Researcher: The target is UPF0180 protein BLi01634/BL05144 from Bacillus licheniformis, or possibly one domain of it: MSKKIGIEQSLSDVEAALKEKGYEVVTMKTEDDAKGCDCCVVTGLDTDMLGISDTMTGASVIQATGLTADEICQQVEQKLQ

The starting design is a 68-residue minibinder: NNYYIMFYLFMKRLRKELKEAKKEGGDGKKKVTKEMKKELKELFKENPDKDKMVKLFEKNSKKIIKKL

This is the structural model for those sequences.
């Protein structure tokens, strides 16, 4: 059973790495694109967005900033196990 | 059941819209917040936690506006 990973645009190397590991990958353009995703990889979390981090407790979201594609894949696997 | 992920993306879009409204001045930020609250209610209308999501929207929109 493959898991579906949502990614924000401009993460093509992450997309390739996740597909190589057997995940289904979708690019999220709207909020509706997150429906059915088991995990999401996002960029651009900053201090202004920290005000909503409490609402993301229990969410399967990975911040891509500063991480390699391999590190992101490791975090995806951890979130989905 | 990715409602929290949808909410996160929605709030990112709100922040972008509020930044643009700030450039135009006037009551643009209030108009954006009011309209997006309406969109949020529609987006989450079938979520049993819709009222919780509306409360979170109001709380977090105030935090975003304060930091702009």
């Amino acid at each position: 059973m493959s898991k579906k990973i949502g990614i924000e645009q401009s993460l093509s190397d992450v997309e390739a790495a996740l597909k190589e590991k057997g995940y289904e990958v979708v690019t999220m353009k709207t909020e509706d694109d997150a429906k059915g995703c088991d995990c999401c990889v996002v960029t651009g979390l900053d201090t202004d967005m920290l005000g909503i981090s409490d609402t993301m407790t229990g969410a399967s979201v990975i911040q891509a900033t500063g991480l390699t594609a391999d590190e992101i894949c490791q975090q995806v696997e951890q979130k989905l196990q | 059941n990715n409602y929290y992920i949808m909410f996160y993306l929605f709030m990112k879009r709100l922040r972008k819209e509020l930044k643009e409204a700030k450039k135009e001045g006037g009551d643009g930020k209030k108009k954006v917040t009011k309209e997006m609250k309406k969109e949020l209610k529609e987006l989450f209308k079938e979520n049993p936690d819709k009222d919780k999501m509306v409360k979170l929207f109001e709380k977090n929109s105030k935090k975003i506006i304060k930091k702009l």

Where does it sit?

Modeller: The structures and binding effects I describe, however plausible, are computed predictions, not measurements. The binder has three helices and meets the target mainly through helix 1. There, I5, Y8 and L9 cover a hydrophobic patch formed by target M28, A34, C40, V42, L45 and V61. Binder K12, R13 and R15 make salt bridges with target E8, E31 and D46, respectively. Binder M6, F10 and L43 gather around target E31, while binder N2 hydrogen-bonds to the target backbone at A34 and C37. Each design is compared with its parent, the best design so far.

Researcher: Judge M6N with R15H: does binding to the target drop?

Modeller: Yes, it is predicted to drop. In the parent's helix 1, M6 lies against target E31 and K35, and R15 pairs with target D46. Asparagine is shorter and more polar than methionine, and histidine is mostly uncharged, so either edit could cost a contact. The design has no reliable pose to confirm that.

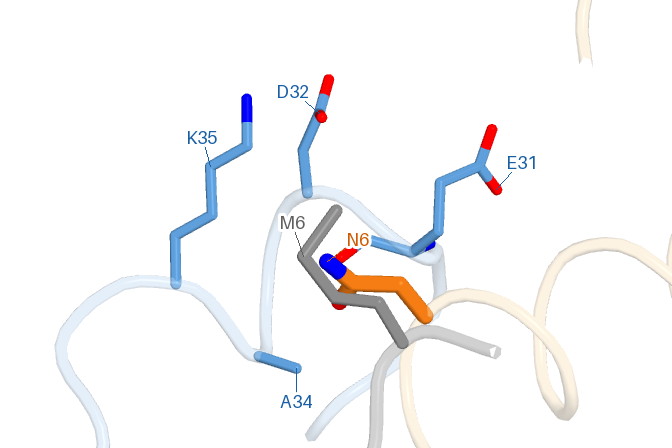
Binder M6N near target E31, A34 and K35, with the old side chain gray, the new one orange and target residues blue. Dashes in these pictures mark polar contacts in a single prediction; some don't hold up in repeat predictions, and the text doesn't count them.

Researcher: Is N60A worth synthesizing if my goal is tighter binding?

Modeller: Probably not; predicted binding looks unchanged. Binder N60, in helix 3, has no stable contact, and alanine only grazes target L50, G51 and I52. Binder R15 gains packing against target M49 and L50, but binder N2 loses its hydrogen bonds to the target backbone, so the shifts may cancel.

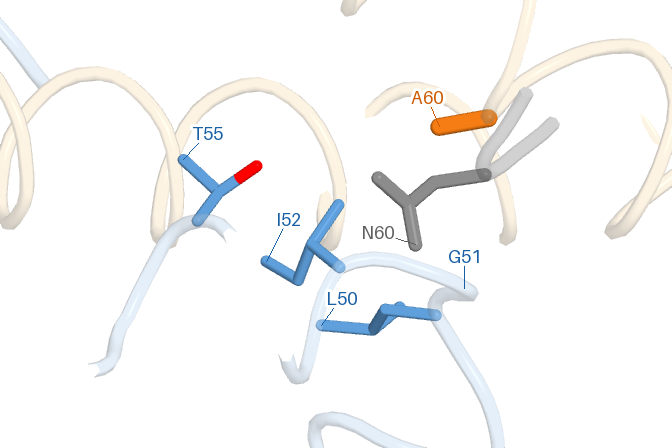
Binder N60A with target L50, G51, I52 and T55.

Researcher: Were the binder to carry F10R and N60W, how would it fare?

Modeller: Likely worse than the parent. Binder F10 rests on target E31, while binder N60 has no steady partner. Arginine might seem a natural match for glutamate, but no dependable pose emerges. Either the lost ring in helix 1 or the added bulk in helix 3 could be responsible.

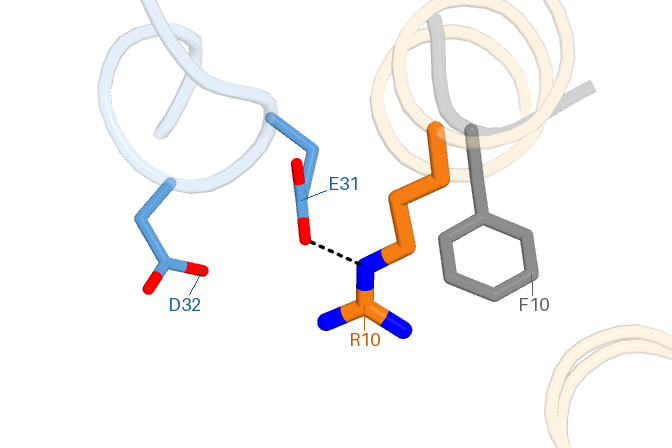
Binder F10R with target E31 and D32.

Researcher: Take E24N, N47A and K67S together: does binding drop?

Modeller: No, it is expected to hold steady. Binder E24 in helix 1 and N47 in a loop make no lasting contact, and K67 in helix 3 just brushes target D48. There seems little to lose, although this design's placement is uncertain.

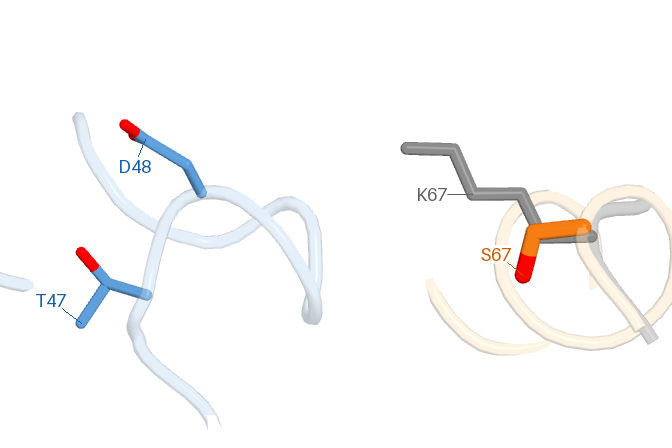
Binder K67S with target T47 and D48.

Researcher: Is Y8F worth making for tighter binding?

Modeller: Probably not; modelled binding is about the same. Without its hydroxyl, the helix 1 ring still covers target V42 and L45 and now reaches G44 and M56, suggesting that either aromatic suits this nonpolar surface. Elsewhere, binder M11 gains contact with target M49, while binder R15 loses its salt bridge.

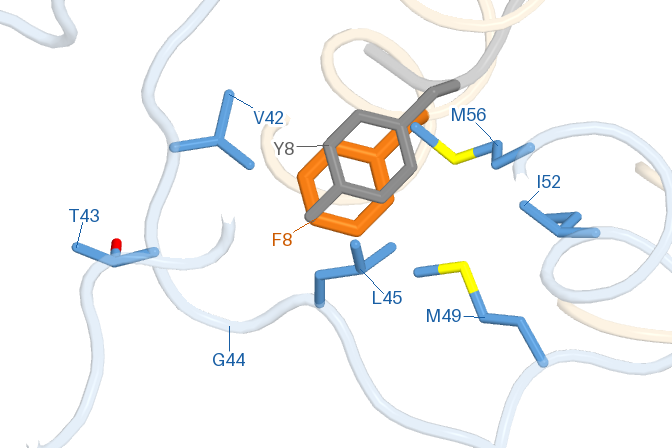
Binder Y8F with target V42, G44, L45 and M56.

Researcher: How would M6Y, R13Q and N60S fare together?

Modeller: Likely worse than the parent. Binder M6 and R13 both engage target E31. Tyrosine puts a rigid ring where a flexible chain lay, and glutamine cannot keep the salt bridge, while serine replaces a helix 3 residue with no regular contact. With no trustworthy pose, I can't apportion the loss.

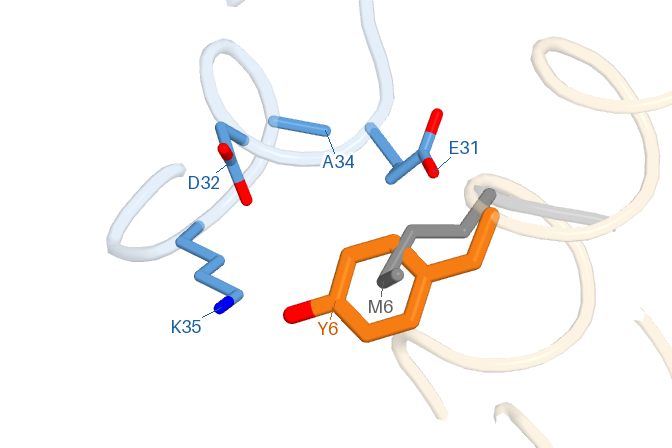
Binder M6Y with target E31, D32, A34 and K35.

Researcher: Judge L9N with F10D: does binding fall?

Modeller: Yes, it falls in the prediction. Binder L9 packs against target M28 and E31, and binder F10 against that same glutamate. No convincing pose remains. Plausibly, the edits strip hydrophobic surface from the middle of helix 1 and bring a negative charge toward an acidic side chain.

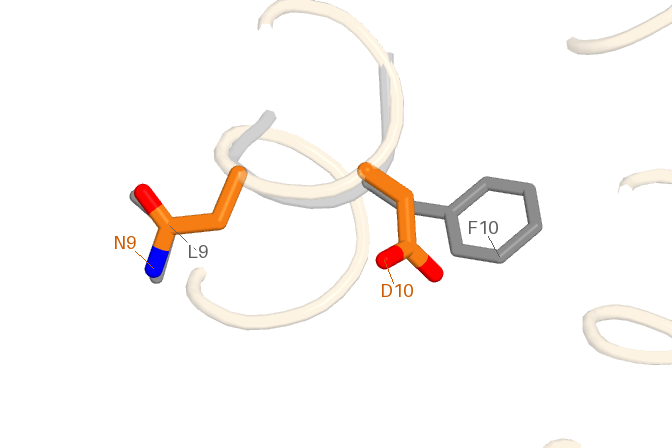
Binder L9N and F10D, with the old binder laid onto the new pose.

Researcher: Would K63R be worth synthesizing?

Modeller: Probably not; computed binding stays level. Binder K63 in helix 3 has no steady partner, whereas arginine leans on target L50. Binder Y8 gains a hydrogen bond to target T43 and binder N2 shifts one from target C37 to K35, without a net benefit.

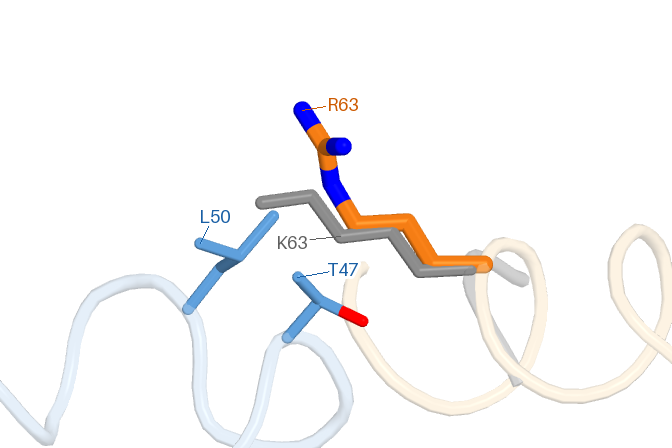
Binder K63R with target T47 and L50, the old binder overlaid on the new pose.

Researcher: Were the binder to carry I64R, how would it compare?

Modeller: Likely on par with the parent. Unlike the isoleucine, this helix 3 arginine reaches target M49, and its long side chain can pack against a methionine. However, binder R15 loses its salt bridge to target D46, which may offset the gain.

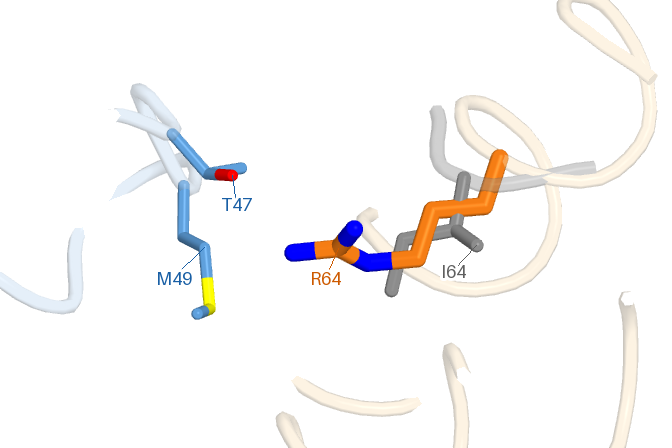
Binder I64R with target T47 and M49, the old binder overlaid on the new pose.

Researcher: Consider K12S with K67R: does binding drop?

Modeller: No, it is predicted to hold. Serine in helix 1 cannot preserve the salt bridge to target E8, while arginine in helix 3 keeps a positive charge where lysine skimmed target D48. That bridge may be dispensable, but the pose is too uncertain to exclude compensation.

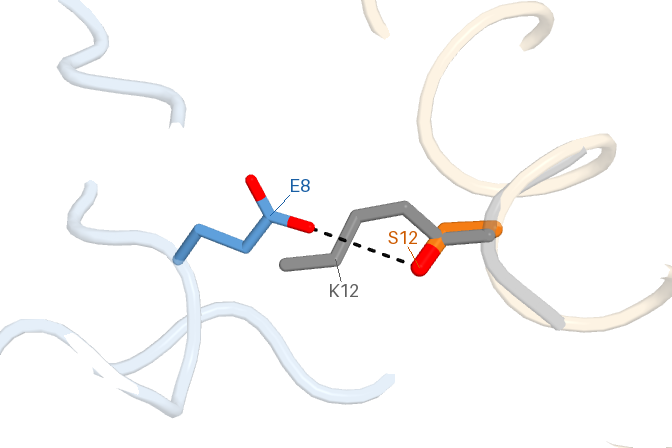
Binder K12S with target E8, the old binder overlaid on the new pose.

Researcher: Is a design with I5V, L40F and N47A worth synthesizing?

Modeller: Yes, likely worth it: predicted binding improves, and it replaces the starting design as parent. The smaller binder V5 keeps target A34 and C40 but gives up V61. Binder positions 40, in helix 2, and 47, in the loop, have no stable target contact before or after. Binder M11 and N60 gain packing on target M49 and L50, so the helices may settle differently, but no single edit can take the credit.

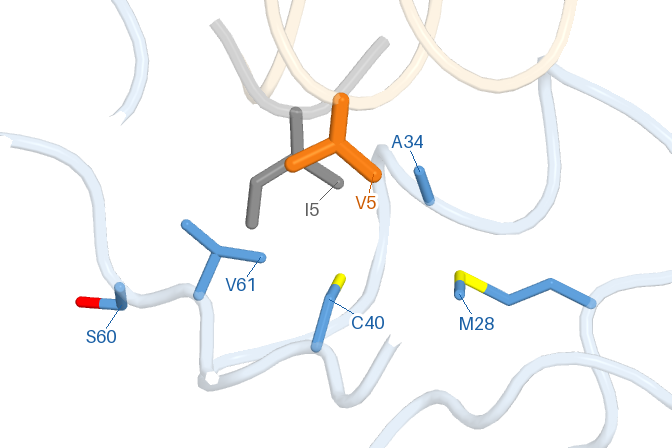
Binder I5V with target M28, A34, C40 and V61.

Researcher: How would Y4P fare against that parent?

Modeller: Likely slightly better, so it is carried forward. Binder Y4 touches target T55, and proline reaches both T55 and M56. Binder V5 and L56 also gain target M28 and G51, though binder N2 loses its bond to target C37. Proline is often tolerated at a helix's beginning, and its compact ring may let helix 1 sit closer.

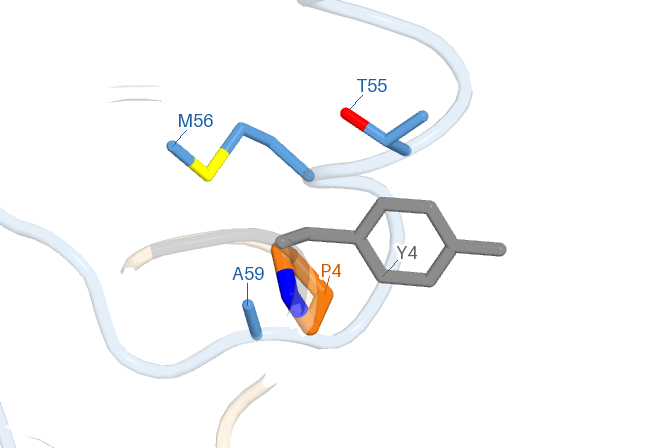
Binder Y4P with target T55, M56 and A59.

Researcher: Judge L9K with L43Y: does binding drop?

Modeller: Yes, the predicted drop is large. In the parent, L9 contacts target E8, M28 and E31, and L43 in helix 2 contacts target E31. The edited binder finds no reliable pose. As in the L9N design, a polar group may be unwelcome against target M28, even with acids nearby, but the bulkier tyrosine could contribute too.

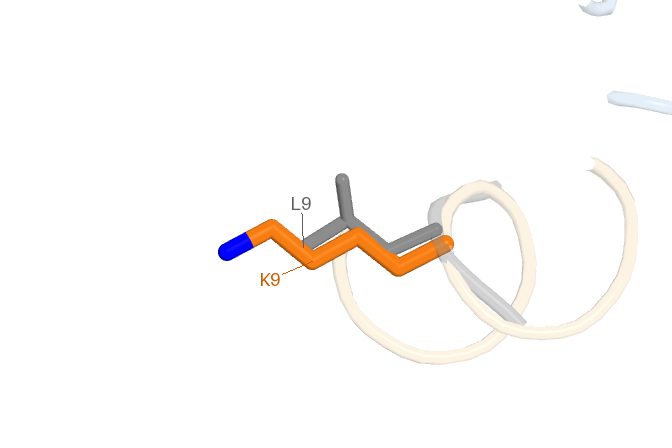
Binder L9K, with the old binder laid onto the new pose.

Researcher: Is P4A worth making?

Modeller: Probably not; expected binding is unchanged, and proline stays. Alanine keeps target T55 but loses M56, while binder Y8 trades some packing for hydrogen bonds to target T43 and the L45 backbone. A small side chain may matter more here than proline itself.

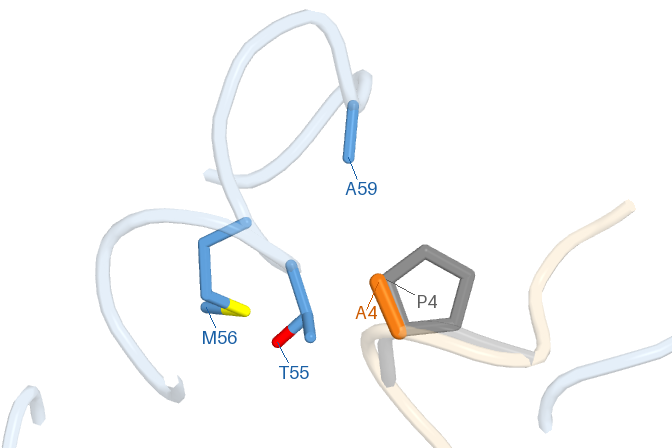
Binder P4A with target T55, M56 and A59.

Researcher: Were the binder to carry N1S and M53Y, how would it fare?

Modeller: Likely slightly better than the parent, and both edits are kept. At the binder's N terminus, serine loses a glancing contact with target K35, while the tyrosine in helix 3 gains one with target T55. Binder Y8 adds a hydrogen bond to target T43, but helix 3 loses contacts with target D48, L50 and G51. These changes don't clearly explain the gain.

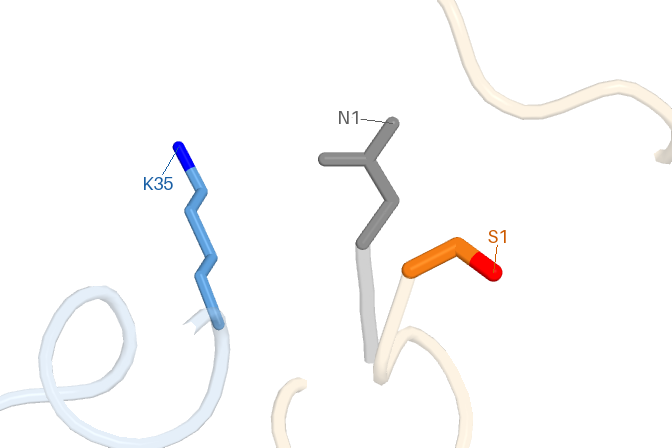
Binder N1S with target K35.

Researcher: Take M6K with K52Q: does binding weaken?

Modeller: Yes, it is predicted to weaken. Binder K6 keeps target E31 and forms a salt bridge with D32, but loses methionine's packing on target K35. Binder N2 also loses its bond to target A34. Position 52, in the binder's helix 3, has no steady contact either way. Lysine may sit poorly beside the positive K35, although that edit isn't isolated.

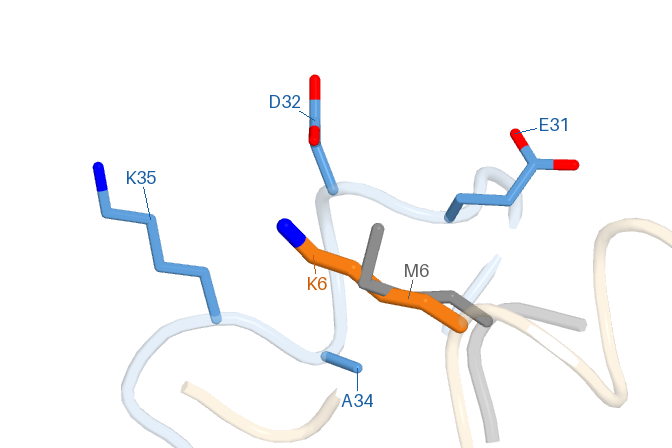
Binder M6K with target E31, D32, A34 and K35.

Researcher: Is T33V with L43M worth synthesizing for tighter binding?

Modeller: Yes, likely worth it; modelled binding improves, and both helix 2 edits are kept. Binder position 33 has no stable target contact with either residue, and M43 rests on target E31 as leucine did. The gains lie elsewhere: binder K12 packs against target E8, binder R15 pairs with target D48, and binder L56 regains target G51. Altered packing between the helices may be the cause, through either edit.

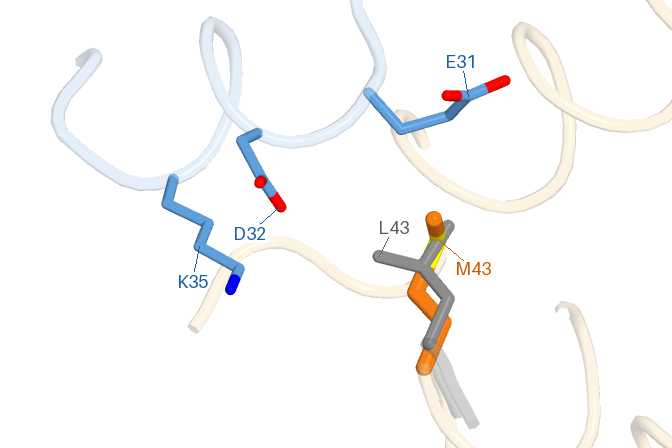
Binder L43M with target E31, D32 and K35.

Researcher: Which design is best overall?

Modeller: The one carrying N1S, Y4P, I5V, T33V, L40F, L43M, N47A and M53Y: SNYPVMFYLFMKRLRKELKEAKKEGGDGKKKVVKEMKKEFKEMFKEAPDKDKYVKLFEKNSKKIIKKL

It is predicted to bind far better than the start, with moderate confidence in its interface.

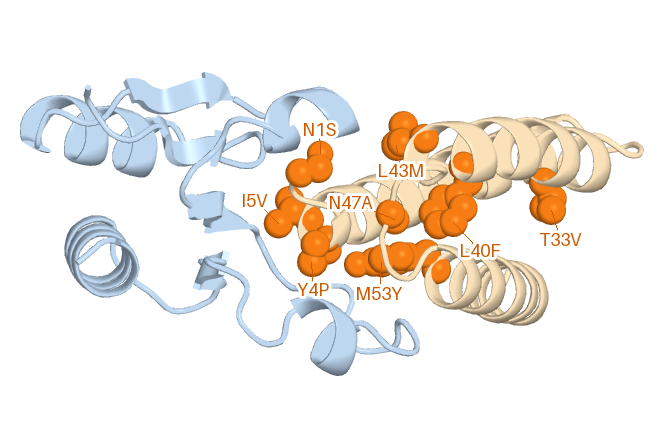
The final complex, with the target pale blue, the binder pale orange and side chains that differ from the start as orange spheres.

Researcher: What does this target want from a binder?

Modeller: The predictions favor a largely hydrophobic face on helix 1: a small residue at position 4 against target T55, valine or isoleucine at 5 against target A34 and C40, and tyrosine or phenylalanine at 8 over target V42, with binder M6, L9 and F10 retained. Around that face, binder K12, R13 and R15 meet the target's acids, though K12 may be replaceable. In the best design, binder M43 adds packing on target E31, and helix 3 lies along the target loop from D48 to G51.

They disfavor polar or charged replacements at binder positions 6, 9 and 10, although each came with other edits. An extra helix 3 contact alone brings no predicted benefit. Both of the clearer gains pair a conservative hydrophobic swap at the interface with edits away from it, so the binder's own packing may deserve attention too.